The target was S100 calcium binding protein, beta (neural), from Cichlidae.

Target sequence: MMTDLETSMATIIAVFQKYSEREGDKHKLKKGELKDLLHDELPDLMASVNDQAALDSLMESLDTDGDAECNFQEFMAFIATVTVCCHEFFKDEHE

Starting nanobody, numbered sequentially: QVQLQQSGGGLVQAGGSLRLSCAASGRDFLILIVGWFRQAPGKEREFVGGILPLGSTTTYADSVRGRFTISRDDAKATVYLQMNSLKPEDTAVYYCATMALDLKERLKPTGRIWGQGTQVTVSS

Co-folded model of the target and the binder:
Amino acid sequence: MMTDLETSMATIIAVFQKYSEREGDKHKLKKGELKDLLHDELPDLMASVNDQAALDSLMESLDTDGDAECNFQEFMAFIATVTVCCHEFFKDEHE
Amino acid sequence: QVQLQQSGGGLVQAGGSLRLSCAASGRDFLILIVGWFRQAPGKEREFVGGILPLGSTTTYADSVRGRFTISRDDAKATVYLQMNSLKPEDTAVYYCATMALDLKERLKPTGRIWGQGTQVTVSS
């Protein structure tokens, strides 16, 4: 029986592969694949990204090595950043 | 920079209702979470509730659970706090707050950004 954390980690990997395996290098997300992943899997988060320039800026930020693709490490860094920010938001509630 | 504009406060009798609004503006930011805090005179600011950008999951302080509801209207970039069954002890200045990622600074977190505050007064 997998724990909730083990399930969560396995699901993150599976979601990445679901989109990265569509075309080309099956271990990286092309710009179109990353766009599809973000819109389909994180729609509430993407609600504040309302124009192409903002979307391009987001995707450029995820491409830290400049190869116009998003590898798994870059994807995980993004997930971690969002999760940490959401967690940190609640810290001051207990002053 | 992200800016939050609040509206909807005022005076209401105990048992009444009010809805607060928090409208976000800011180009080139990824808005992550919006929450509500309140500060009564002479008290520390306390958490009221929040809404995550993850399936619109909400969480509430025990003191307001069942009476307050947070919702989001993405088309208006606005988060609402619906306050029902209001009590005199709910009297406070209510603040919305957010955290965002700066899309022009490679997703640098903004830290917590506060709205201007709105007074809610509940008379007995």

Every structure and every effect on binding described here was computed, not measured.

## Variant 1

With L to F at position 30 and R to N at position 112, the binder's predicted association with the target deteriorated sharply. In CDR1, F30 kept the contacts with target L45 and F78 and added V49 and L58. In CDR3, however, N112 lost the arginine's hold on target E88 and F89 and its salt bridge to D92. That loss may have outweighed the extra packing, although neither substitution was tested alone.

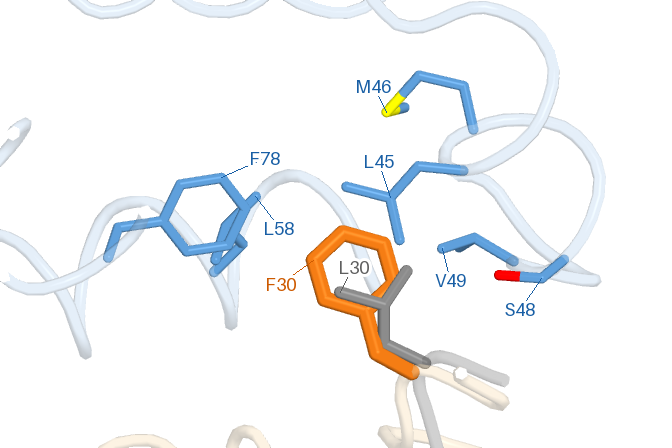
L to F at position 30 near target L45, V49, L58 and F78, with the old side chain gray, the new one orange and target residues blue. In every panel, a dashed line is a polar contact in that particular model; the description keeps to bonds found in a majority of the models.

## Variant 2

L to Y at position 101, when placed in the parent sequence, shifted predicted binding very unfavorably. This CDR3 residue still packed against target T81 and gained a hydrogen bond to its backbone. Yet binder L32 lost target V82, and binder P53 lost its backbone hydrogen bond to target L45, suggesting that the larger ring disturbed the fit elsewhere.

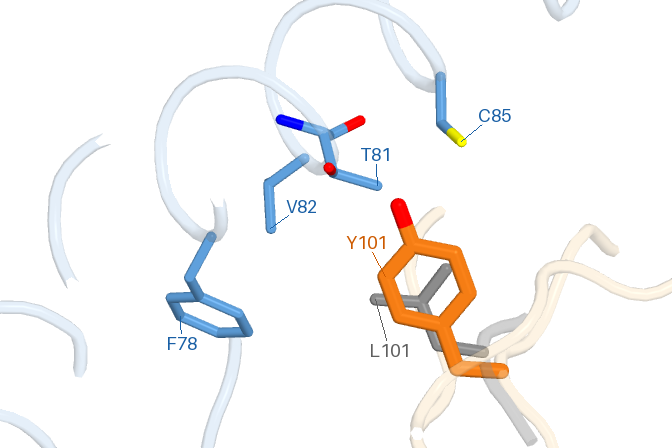
L to Y at position 101, beside target F78, T81, V82 and C85.

## Variant 3

The modeled complex suggested that I to V at position 33 with G to L at position 55 loosened binding. In CDR1, V33 still packed against target F89 and F90. In CDR2, the backbone hydrogen bonds from positions 55 and 56 to target D44 disappeared. Glycine permits backbone shapes that leucine disfavors, which may have mattered here.

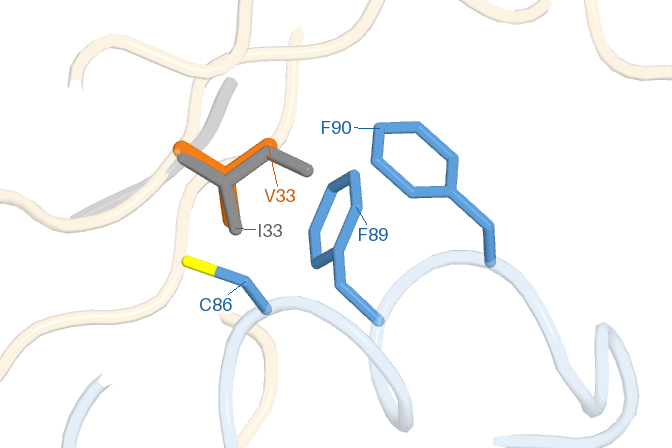
I to V at position 33, beside target C86, F89 and F90.

## Variant 4

With L to R at position 54, G to R at position 55 and L to S at position 103, predicted association fell steeply. No reliable binding arrangement emerged. The substitutions removed both the glycine bonded to target D44 and the CDR3 leucine resting on target A54 and L58, so no single cause could be assigned.

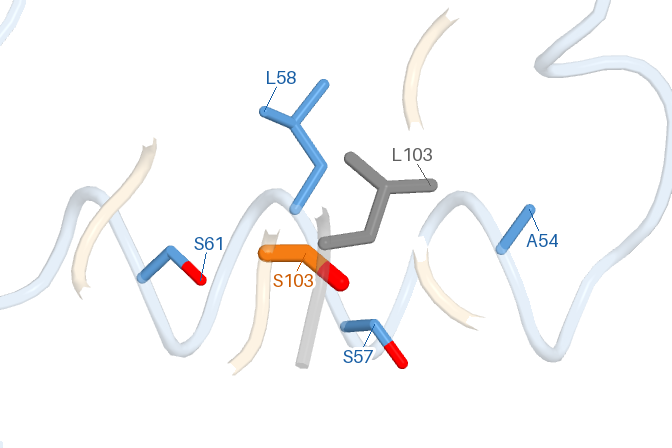
L to S at position 103, near target A54, S57, L58 and S61.

## Variant 5

I to V at position 31 and G to I at position 35 together moved predicted binding unfavorably. V31 lost the packing and backbone hydrogen bond that isoleucine had made with target S48. I35 reached target F89 and D92, but binder F37 lost F89, and binder I33 and F47 lost F90. The added bulk perhaps displaced existing contacts with these rings.

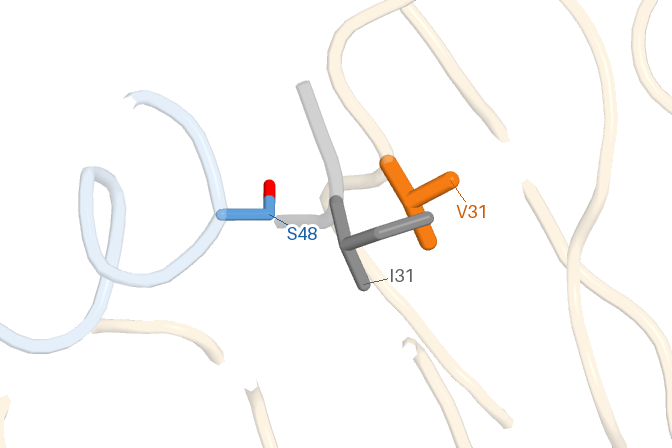
I to V at position 31, beside target S48.

## Variant 6

Modeling indicated that F to L at position 29 with G to D at position 55 weakened binding. Position 29 only grazed target S48 in either form. D55 gave up the backbone hydrogen bond to target D44 and put a negative charge near that acidic residue, making it the likelier cause.

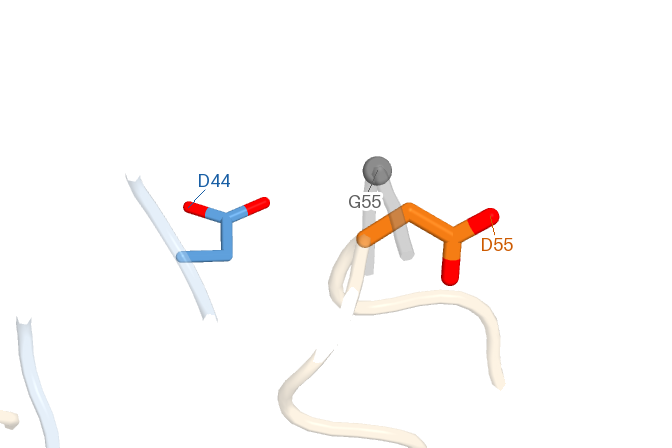
G to D at position 55, beside target D44.

## Variant 7

With L to E at position 103 alone, predicted association worsened greatly, and the complex could not be modeled with confidence. Leucine had packed against target A54 and L58. A carboxylate on this nonpolar patch would probably shed water without gaining a charged partner.

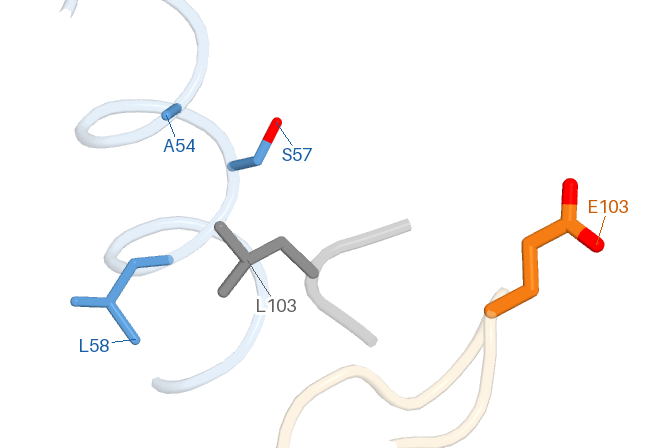
L to E at position 103, laid onto the parent's pose near target A54, S57 and L58.

## Variant 8

L to M at position 30 and L to T at position 103, introduced into the parent sequence, shifted computed binding unfavorably. M30 added target V49 and L58, as F30 had, again without an overall gain. The shorter, more polar T103 traded target A54 and L58 for S57, consistent with a need for a larger hydrophobic side chain there.

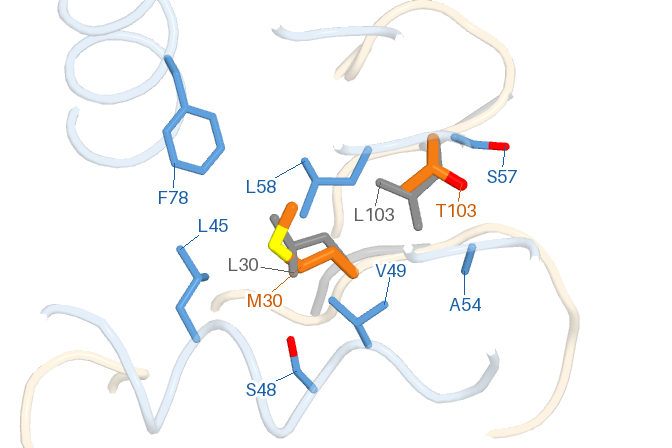
L to M at position 30 and L to T at position 103, near target L45, V49, A54, S57, L58 and F78.

## Variant 9

The model suggested that I to S at position 31 with G to T at position 35 greatly loosened binding. It yielded no dependable pose to inspect. As in variant 5, the side chain facing target S48 shrank while the glycine near target F89 was replaced, leaving the two effects inseparable.

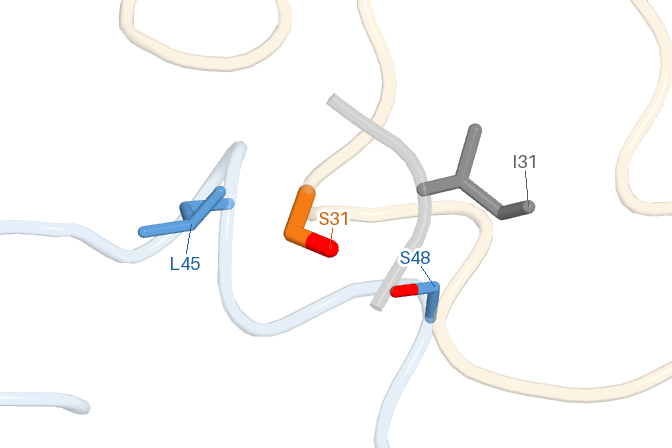
I to S at position 31, laid onto the parent's pose near target L45 and S48.

## Variant 10

With M to V at position 99 and L to E at position 103, predicted association deteriorated severely, and the binder's placement was uncertain. In CDR3, M99 had packed against target C85, E88 and F89. Because E103 alone had a similar effect, this variant revealed little about valine.

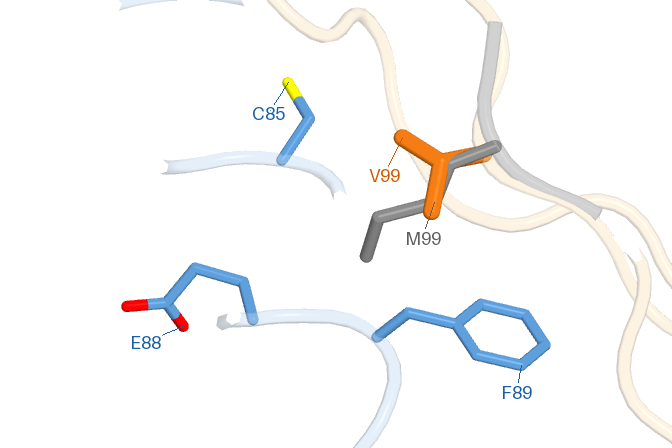
M to V at position 99, laid onto the parent's pose near target C85, E88 and F89.

## Variant 11

L to H at position 101 shifted the parent's predicted binding far in the unfavorable direction. Histidine only brushed target T81 and C85, whereas leucine had packed against T81. As with tyrosine, binder P53 lost its backbone bond to target L45. Rings bearing polar groups appeared poorly suited to this site.

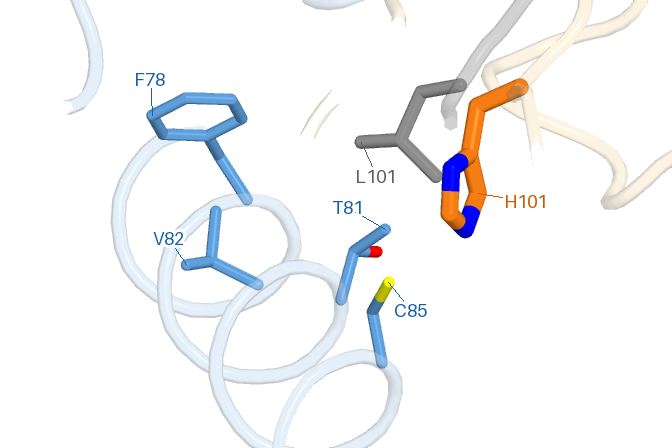
L to H at position 101, beside target F78, T81, V82 and C85.

## Variant 12

The modeled complex suggested that I to V at position 33, on its own, tightened binding. Valine, one carbon smaller, preserved the packing against target F89 and F90, while binder P53 gained contact with target D44. These small differences did not fully explain the gain, but the result implicated L55 in variant 3. This variant became the parent sequence.

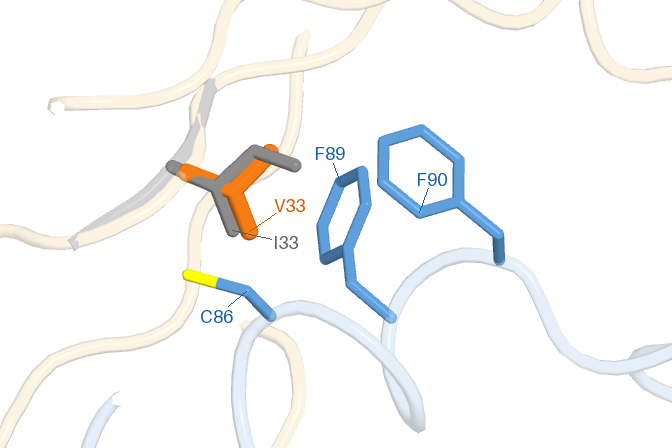
I to V at position 33, beside target C86, F89 and F90.

## Variant 13

With L to V at position 101, R to L at position 106 and L to H at position 107, predicted association declined sharply. L106 gained packing against target L58, S61 and L62, but H107 abandoned the leucine's contacts with L58, S61 and F78, and V101 scarcely reached target T81. One new hydrophobic anchor in CDR3 apparently could not replace two established ones.

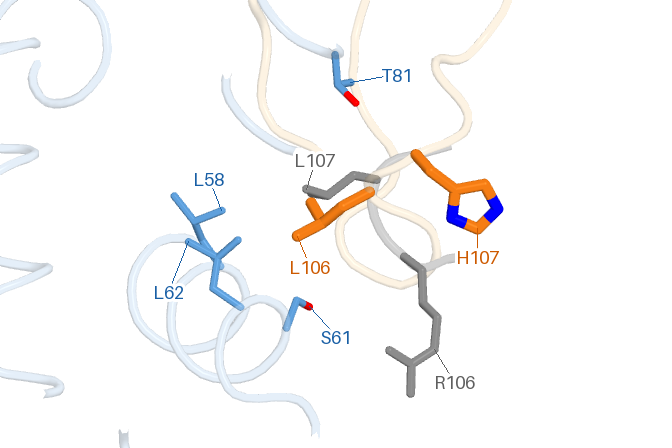
R to L at position 106 and L to H at position 107, near target L58, S61, L62 and T81, with the old binder laid onto the new pose.

## Variant 14

P to F at position 53 and M to E at position 99, when placed in the parent sequence, shifted predicted binding favorably. F53 kept the backbone hydrogen bond and packing with target L45, and exchanged D44 and C86 for S48. E99 retained target F89 but not C85, and binder L107 gained target L62. Binder R27 and I31 lost their holds on target D51 and S48, respectively. Although these mixed changes offered no clear explanation, both substitutions were carried forward.

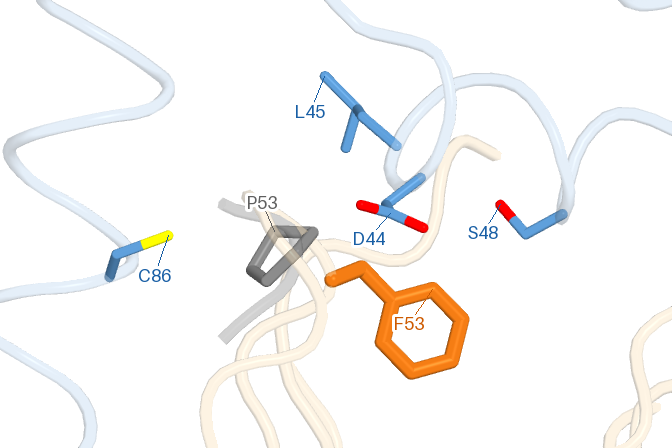
P to F at position 53, near target D44, L45, S48 and C86.

## Variant 15

Modeling suggested that L to I at position 54, L to I at position 103 and R to K at position 112 together strengthened binding. Position 54 remained peripheral. I103 lost target A54 but kept the packing against S57 and L58 and a backbone hydrogen bond to S61. K112 stayed against target F89, replacing a hydrogen bond to its backbone with a salt bridge to E93. Binder R27 regained its salt bridge to target D51, and binder I31 its packing against S48. Preserving each side chain's character may have allowed a finer fit. All three entered the parent sequence.

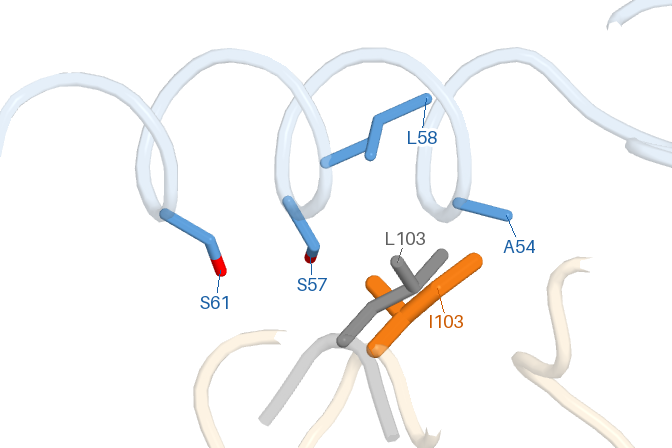
L to I at position 103, near target A54, S57, L58 and S61.

## Variant 16

With L to K at position 32, predicted association deteriorated greatly. This CDR1 residue kept target V82 and C85 and added L45 and C86, while binder L107 lost target L62. The lysine's new neighbors were all uncharged, so the cost of burying its charge probably exceeded the value of the added contacts.

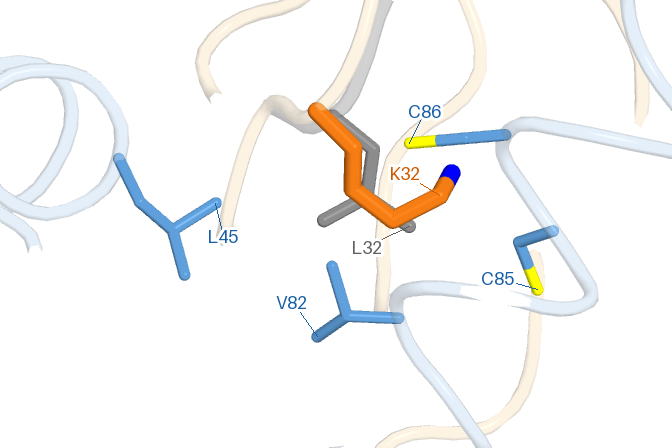
L to K at position 32, among target L45, V82, C85 and C86.

## Variant 17

F to L at position 53 with L to M at position 107 moved computed binding unfavorably. L53 kept its interactions with target L45 but lost S48, and M107 kept target L58, S61 and F78 but lost L62. Either loss of packing could have contributed, and new polar contacts with target D44 apparently did not compensate.

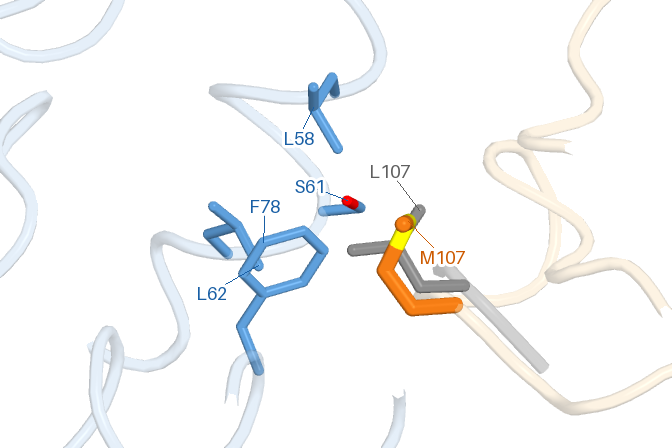
L to M at position 107, near target L58, S61, L62 and F78.

## The resulting design

Variant 15 was the best overall, with a confidently modeled interface and far stronger predicted binding than the starting nanobody. It carried V33, F53, I54, E99, I103 and K112.

Final sequence: QVQLQQSGGGLVQAGGSLRLSCAASGRDFLILVVGWFRQAPGKEREFVGGILFIGSTTTYADSVRGRFTISRDDAKATVYLQMNSLKPEDTAVYYCATEALDIKERLKPTGKIWGQGTQVTVSS

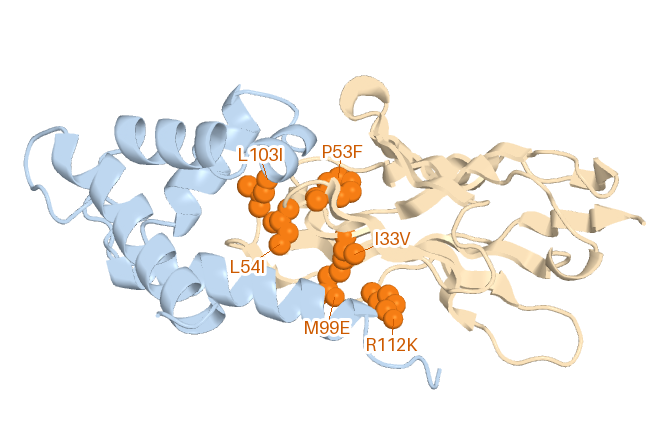
The final complex, with the target pale blue, the binder pale orange and the side chains that differ from the start as orange spheres.

The predictions favored hydrophobic side chains of suitable size against the target's helices. In the binder, these were L30 on target L45 and F78, L32 on V82 and C85, V33 on F89 and F90, L101 on T81, I103 on S57 and L58, and L107 on L58, L62 and F78. Binder I31 and F53 covered target S48. Polar support came from binder R27 with target D51, binder S56 with target D44, and a positive residue at binder position 112 near target D92 and E93.

The predictions disfavored charge at binder positions 32 and 103, polar rings at 101 and replacement of G55. Less certainly, because the substitutions came in combination, they disfavored shortening I31, enlarging G35, or replacing L30 or L107. Additional contacts helped little, in these models, when they buried a charge or displaced existing packing.